Q: The target is a ParB-like nuclease family protein: MNLRPQYHLRPSPQGLLAWDVRKLIALAAQQQVQPRWIALSEIAELDQRYWFSEPGDEPTPRAIAEHLKLVEAADTAYPILLDAEGRLMDGMHRAVKRLAQGHTDIWALQLHSTPAPDFVDADPENLPYDD

The starting antibody Fv, numbered sequentially along each chain, is: VH: QVQLVQSGAEVKKPGASVKVSCKAFGYTFNRYIIHWVRQAPGQGLEWVGWIYFDLGITNYAQKFQGRVTMTRDTSISTAYMELSRLRSDDTAVYYCARSEEDSAELSIWGQGTMVTVSS VL: DIQMTQSPSSVSASVGDRVTIACRASESVGNDLNWYQQRPGKAPQLLIYAASRLHSGVPSRFSGSGSGTDFTLTINSLQPEDFATYYCQQDYTSLATFGGGTKLEIK

Predicted structure:
Amino acid sequence: MNLRPQYHLRPSPQGLLAWDVRKLIALAAQQQVQPRWIALSEIAELDQRYWFSEPGDEPTPRAIAEHLKLVEAADTAYPILLDAEGRLMDGMHRAVKRLAQGHTDIWALQLHSTPAPDFVDADPENLPYDD
Amino acid sequence: QVQLVQSGAEVKKPGASVKVSCKAFGYTFNRYIIHWVRQAPGQGLEWVGWIYFDLGITNYAQKFQGRVTMTRDTSISTAYMELSRLRSDDTAVYYCARSEEDSAELSIWGQGTMVTVSS
Amino acid sequence: DIQMTQSPSSVSASVGDRVTIACRASESVGNDLNWYQQRPGKAPQLLIYAASRLHSGVPSRFSGSGSGTDFTLTINSLQPEDFATYYCQQDYTSLATFGGGTKLEIK
Repeated sequence: MNLRPQYHLRPSPQGLLAWDVRKLIALAAQQQVQPRWIALSEIAELDQRYWFSEPGDEPTPRAIAEHLKLVEAADTAYPILLDAEGRLMDGMHRAVKRLAQGHTDIWALQLHSTPAPDFVDADPENLPYDD
Repeated sequence: QVQLVQSGAEVKKPGASVKVSCKAFGYTFNRYIIHWVRQAPGQGLEWVGWIYFDLGITNYAQKFQGRVTMTRDTSISTAYMELSRLRSDDTAVYYCARSEEDSAELSIWGQGTMVTVSS
Repeated sequence: DIQMTQSPSSVSASVGDRVTIACRASESVGNDLNWYQQRPGKAPQLLIYAASRLHSGVPSRFSGSGSGTDFTLTINSLQPEDFATYYCQQDYTSLATFGGGTKLEIK
């Protein structure tokens, strides 16, 4: 299981949509987006199945412990990434860390416009990965 | 086996500038922060600032504001720290350091670059 | 800025001893506290992250504890290679502040 995937994935009527997170980060830099604080209550994905939403992804105590390690190590100075509609594209471990610490806000970059997915009707097993 | 390799030692006169480089090897993602930390002879670690390698956004310790500039070139995986208007108390070993992806702790350190400022 | 205060500034101990080093933050840093070991002439090396998590490859005789403002690094059964200076560092804020260091000396 890849806990820090290169691609942000979303279900859609056209199949699984995929964005390369590196391209999203480059786009935020190109748009010169400035980070700002947003309320954690605005991040709907915190209240949805996120990490354990795929077939075979069971929330076993071992799987939860692996995510907990990433939450504890997360660098909340590094802003989360939101699409133009405020949906999370990157940084769930950082968001969970802030929430677990009792904070109500998080450092975020929100794209001015949501780019088209890099892939439509993606098969995660066939996505190009660097390395 | 991410490694950080820094440029060689520098000897400078007061009032000059120095630019130290920090090149990363063995990495495929640019989503990390490069910290710069210095250590004067016999002294502790002093944080100078950081740069988001992928975003180019910087943050400097107040002590260095106006004298330090951090940049990077993502095409060659290299970060730079330039310190201007050098004075003798800037004599130190300058380290670059980074975390693993999306982590805050500094698990990977460069070998250090000695910068000596003397008349 | 968050100030990080380490105590003692130096400690002398014998091989086999249990050594405890303290670090205090001027305001809460949650669990965002790291410990580093620096041997003479070498770059620092990460020992402990997130207050209590042992970095890969670090011997189990090292442990970290604490949260909020008060943190402790403990070395159980000190070994000759543990002679070094130890630094705490907070990464709760964007400033990455280090403590002043604790030099561990043998006898």

A: All structures and binding effects here are computed, not measured.

Q: How does VH I57V in CDR-H2 fare?

A: It scores below the starting design, our initial reference. VH Ile57 rests against target Pro35. Valine is one carbon shorter and may reach that ring less well, though the variant has no reliable pose to confirm it.

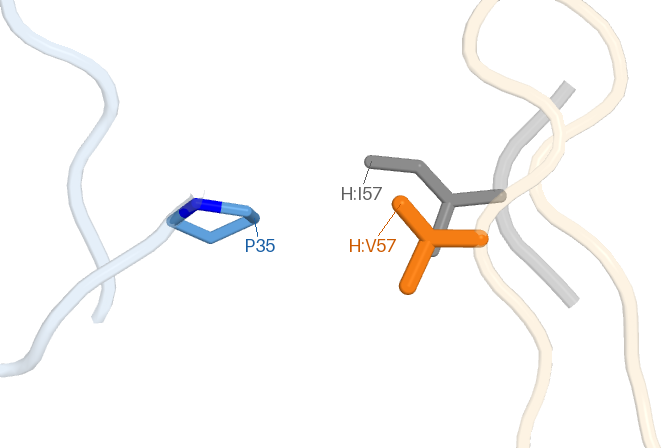
VH I57V, with the old side chain in gray, the new one in orange and target Pro35 in blue. In every panel, a dashed line is a polar contact in that particular model; the discussion ignores those that don't recur across predictions.

Q: What about VH Y52R with VL R53N?

A: The pair is predicted to weaken binding greatly. In CDR-H2, Tyr52 lies against target Tyr78 and Pro79, while CDR-L2 Arg53 forms a salt bridge with target Glu72. The new geometry is uncertain; losing the ring, the charge pair or both could be responsible.

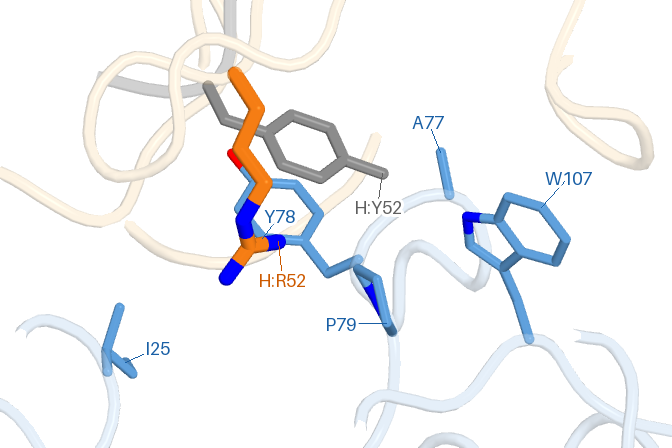
VH Y52R among target Ile25, Ala77, Tyr78, Pro79 and Trp107.

Q: And VL D32N with VL Y92M?

A: This design scores far below the reference and has no dependable pose. CDR-L1 Asp32 pairs with target Lys97 and hydrogen-bonds to target Gln101. CDR-L3 Tyr92 contacts target Gln101 and His103, hydrogen-bonding to the latter. Asparagine lacks the charge and methionine the hydroxyl-bearing ring, so either could contribute.

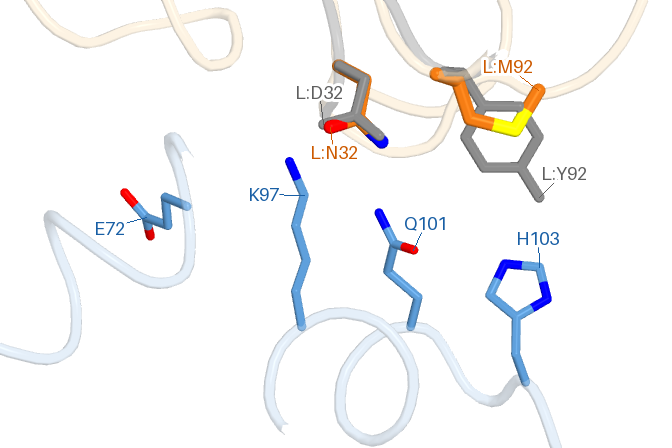
VL Y92M and D32N, laid onto the earlier pose, with target Glu72, Lys97, Gln101 and His103.

Q: What do VH I57W and VL Y92W do together?

A: They are computed to be strongly unfavorable. Tryptophan might crowd target Pro35, where VH Ile57 fits, or fail to reproduce the hydrogen bond from VL Tyr92 to target His103. Neither new ring can be placed with confidence.

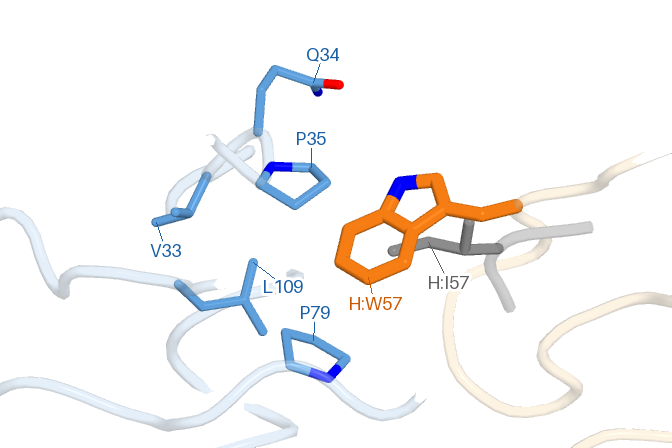
VH I57W near target Val33, Gln34, Pro35, Pro79 and Leu109.

Q: How about VH D102Y with VL D32S?

A: It scores far below the reference, with the pose unresolved. CDR-H3 Asp102 sits against target Arg4, where tyrosine may be too bulky. Serine at VL 32 also cannot keep the salt bridge to target Lys97.

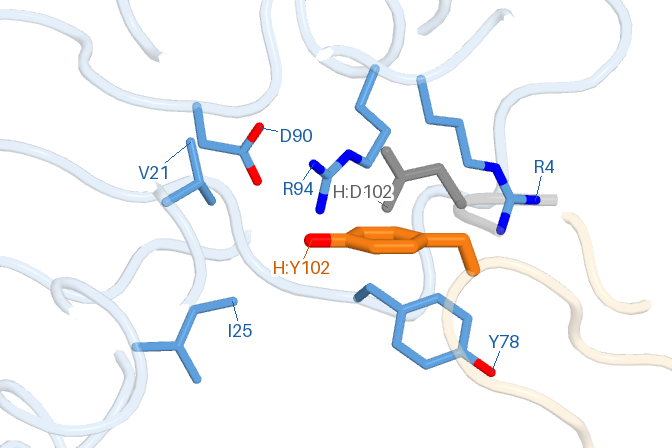
VH D102Y with target Arg4, Tyr78, Asp90 and Arg94.

Q: What happens with VL G30N and VL S94L?

A: They are predicted to strengthen binding, and this design becomes the reference. In CDR-L3, Ser94 meets target Ala77, and leucine reaches target Trp37 as well, plausibly burying more nonpolar surface. In CDR-L1, Gly30 has no stable contact, whereas asparagine grazes target Gln101. Elsewhere, VH Leu55 gains contact with target Ala28, and VH Ser103 with target Ala73. Neither replacement can take sole credit.

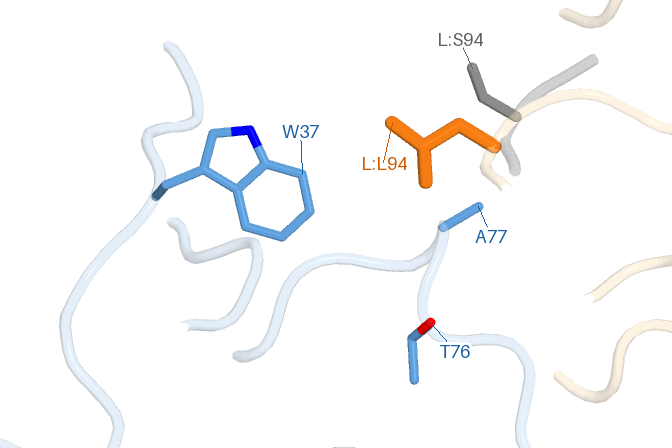
VL S94L beside target Trp37, Thr76 and Ala77.

Q: And VH Y52A with VH E101W?

A: The combination is computed to be very unfavorable and yields no trustworthy pose. Alanine removes the ring that meets target Tyr78 and Pro79. CDR-H3 Glu101 only brushes target Arg4 and Tyr78, and tryptophan may not fit there.

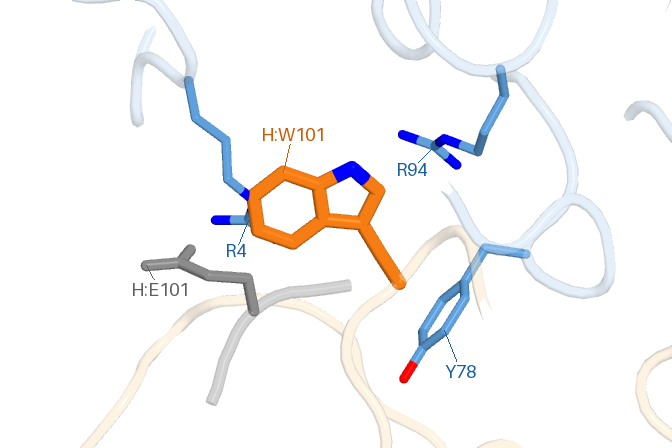
VH E101W, laid onto the earlier pose, with target Arg4, Tyr78 and Arg94.

Q: How does VH D102N with VL D32S compare?

A: It scores far below the reference. In that reference, VH Asp102 forms salt bridges with target Arg4 and Arg94, contacts target Tyr78 and shares a backbone hydrogen bond with target Asp75, though it lies near the target's like-charged Asp90. The variant's pose is uncertain. Both replacements remove a negative charge, including the partner of target Lys97, so the cause is ambiguous.

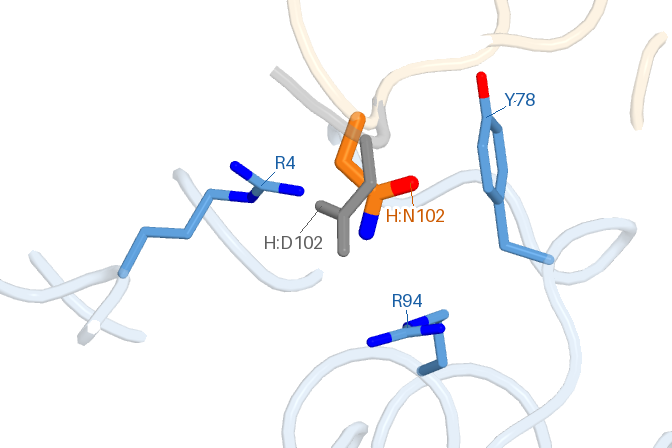
VH D102N near target Arg4, Tyr78 and Arg94.

Q: What about VH D102I alone?

A: It is predicted to weaken binding sharply. No reliable pose emerges, but a branched, nonpolar side chain plausibly suits the charged surroundings of target Arg4 and Arg94 less well than aspartate.

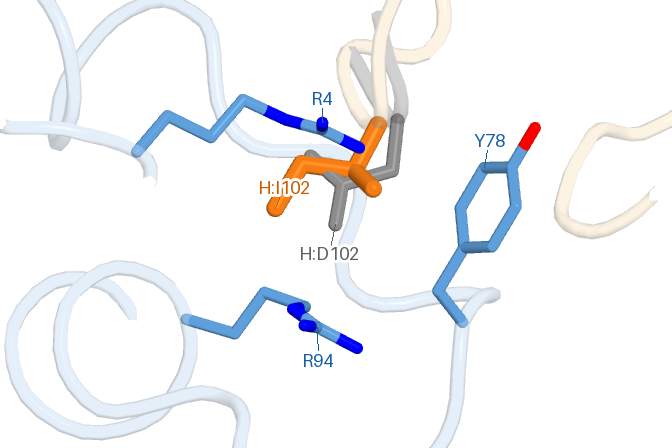
VH D102I, laid onto the earlier pose, with target Arg4, Tyr78 and Arg94.

Q: What does VL A96R in CDR-L3 do?

A: It scores above the reference and is carried forward. Alanine makes no lasting contact, whereas the long, positive arginine forms a salt bridge with target Asp75. That pairing probably explains the gain, even though VH Ser103 loses its packing against target Ala73.

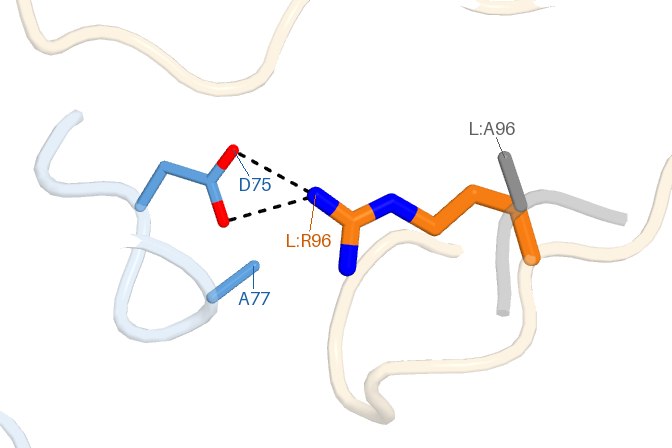
VL A96R beside target Asp75 and Ala77.

Q: And VH F29Y with VH S103T?

A: The design scores about level with the reference, which stays. Either ring at CDR-H1 position 29 leans on target Arg22. In CDR-H3, threonine firms up serine's faint contacts with target Leu3 and Ala73. However, VH Leu55 loses target Leu109, and VH Asp102 its backbone bond to target Asp75, so gains and losses may cancel.

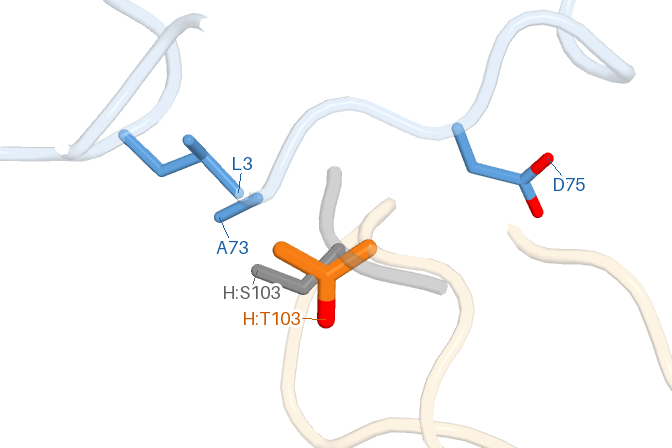
VH S103T with target Leu3, Ala73 and Asp75.

Q: What comes of VH Y32R with VH E105G?

A: The pair is computed to be favorable and joins the reference. CDR-H1 position 32 only skims target Tyr78 before and after, and glycine gives up the slight touch of CDR-H3 Glu105 on target Ala73. These contacts do not explain the gain. It may be indirect: VH Arg31 now meets target Arg22, and VL Leu94 gains packing against target Trp37 and Trp107.

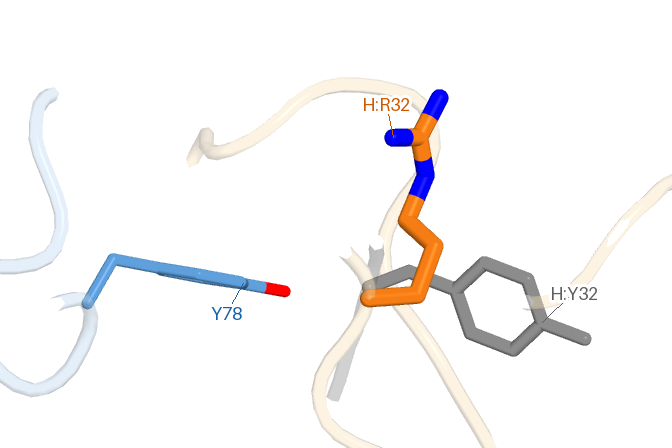
VH Y32R near target Tyr78.

Q: How about VH S99G with VL R53K?

A: Predicted binding is essentially unchanged, so neither is kept. CDR-H3 Ser99 hardly reaches target Tyr78, leaving glycine little to lose. Lysine drops arginine's contact with target Lys69 but preserves the salt bridge to target Glu72, suggesting that either positive residue serves.

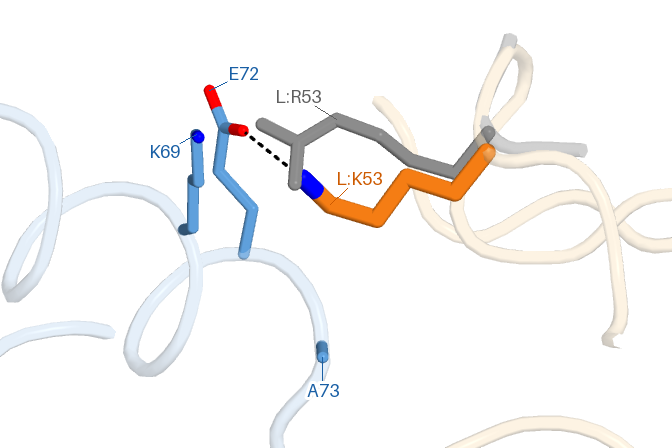
VL R53K with target Lys69, Glu72 and Ala73.

Q: And VH I33Y with VH Y52I?

A: This design scores below the reference. In CDR-H1, Tyr33 keeps isoleucine's contacts with target Ala77 and Tyr78, hydrogen-bonds to their backbone and reaches target Asp75. VH Ile52 still meets target Tyr78 and Pro79 but lacks the hydrogen bond that tyrosine makes to target Arg4 in the reference. That loss, or the shifted packing of VH Arg31 and Leu55, may outweigh the additions.

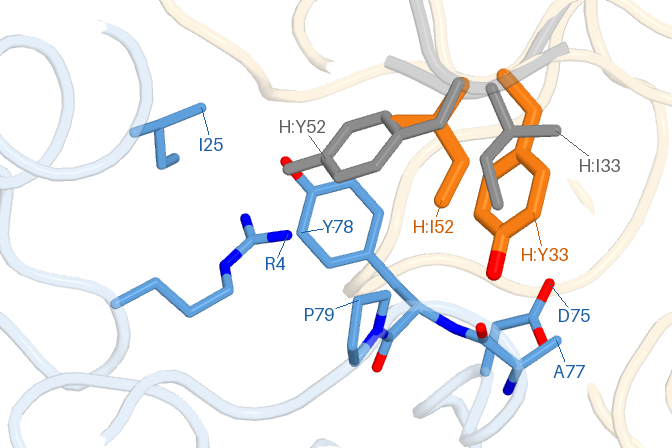
VH I33Y and Y52I among target Arg4, Ile25, Asp75, Ala77, Tyr78 and Pro79.

Q: What about VH L55G with VH A104Y?

A: Together they are predicted to weaken binding greatly, and no clear pose results. Glycine removes the CDR-H2 side chain covering target Ala28, Ala29 and Leu109. CDR-H3 Ala104 shares a backbone hydrogen bond with target Ala73, a close approach that tyrosine might obstruct.

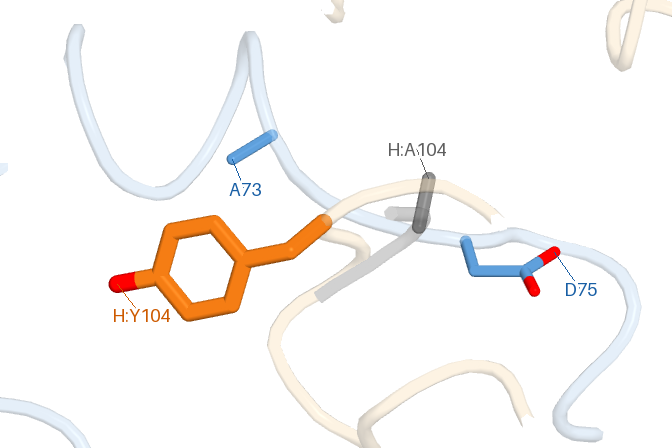
VH A104Y near target Ala73 and Asp75.

Q: How does VH D102G fare?

A: It scores about the same, and the reference stands. Glycine gives up the salt bridge to target Arg4 and the backbone bond to target Asp75, and merely grazes target Leu3 and Ala73. The contacts do not explain this tolerance, but it suggests that isoleucine's penalty comes more from its shape or bulk than from lost charge.

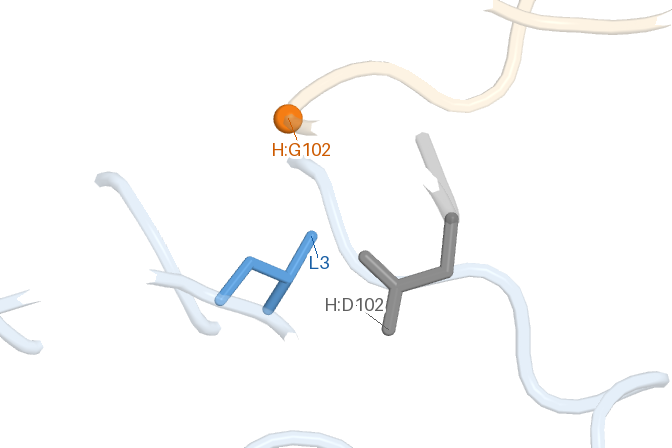
VH D102G near target Leu3, with the old binder laid onto the new pose.

Q: Which design comes out best overall?

A: The one carrying VH Y32R and E105G with VL G30N, S94L and A96R. It scores far above the start, and its interface is modeled with confidence.

Its sequence is: VH: QVQLVQSGAEVKKPGASVKVSCKAFGYTFNRRIIHWVRQAPGQGLEWVGWIYFDLGITNYAQKFQGRVTMTRDTSISTAYMELSRLRSDDTAVYYCARSEEDSAGLSIWGQGTMVTVSS VL: DIQMTQSPSSVSASVGDRVTIACRASESVNNDLNWYQQRPGKAPQLLIYAASRLHSGVPSRFSGSGSGTDFTLTINSLQPEDFATYYCQQDYTLLRTFGGGTKLEIK

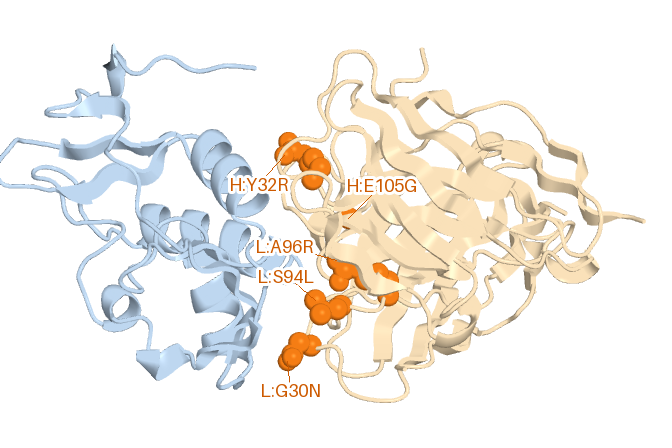
The whole final complex, with the target in pale blue, the binder in pale orange and side chains that differ from the start as orange spheres.

Q: What does this target want from a binder?

A: The predictions favor nonpolar packing supported by matched charges. On VH, Ile33 and Tyr52 cover the target loop from Ala77 to Pro79, Leu55 covers target Ala28, Ala29 and Leu109, and Ile57 meets target Pro35. On VL, Leu94 lies against target Trp37 and Trp107, while Tyr92 hydrogen-bonds to target His103.

The favored charges are negative at VL 32 for target Lys97, positive at VL 53 for target Glu72, and arginine at VL 96 for target Asp75. Only the last is supported by a lone replacement.

The predictions argue against shortening VH Ile57 to valine or placing isoleucine at VH 102, where aspartate or glycine serves. They also disfavor designs that replace VH Tyr52, VH Leu55, VL Asp32 or VL Tyr92, although that evidence comes entirely from paired replacements.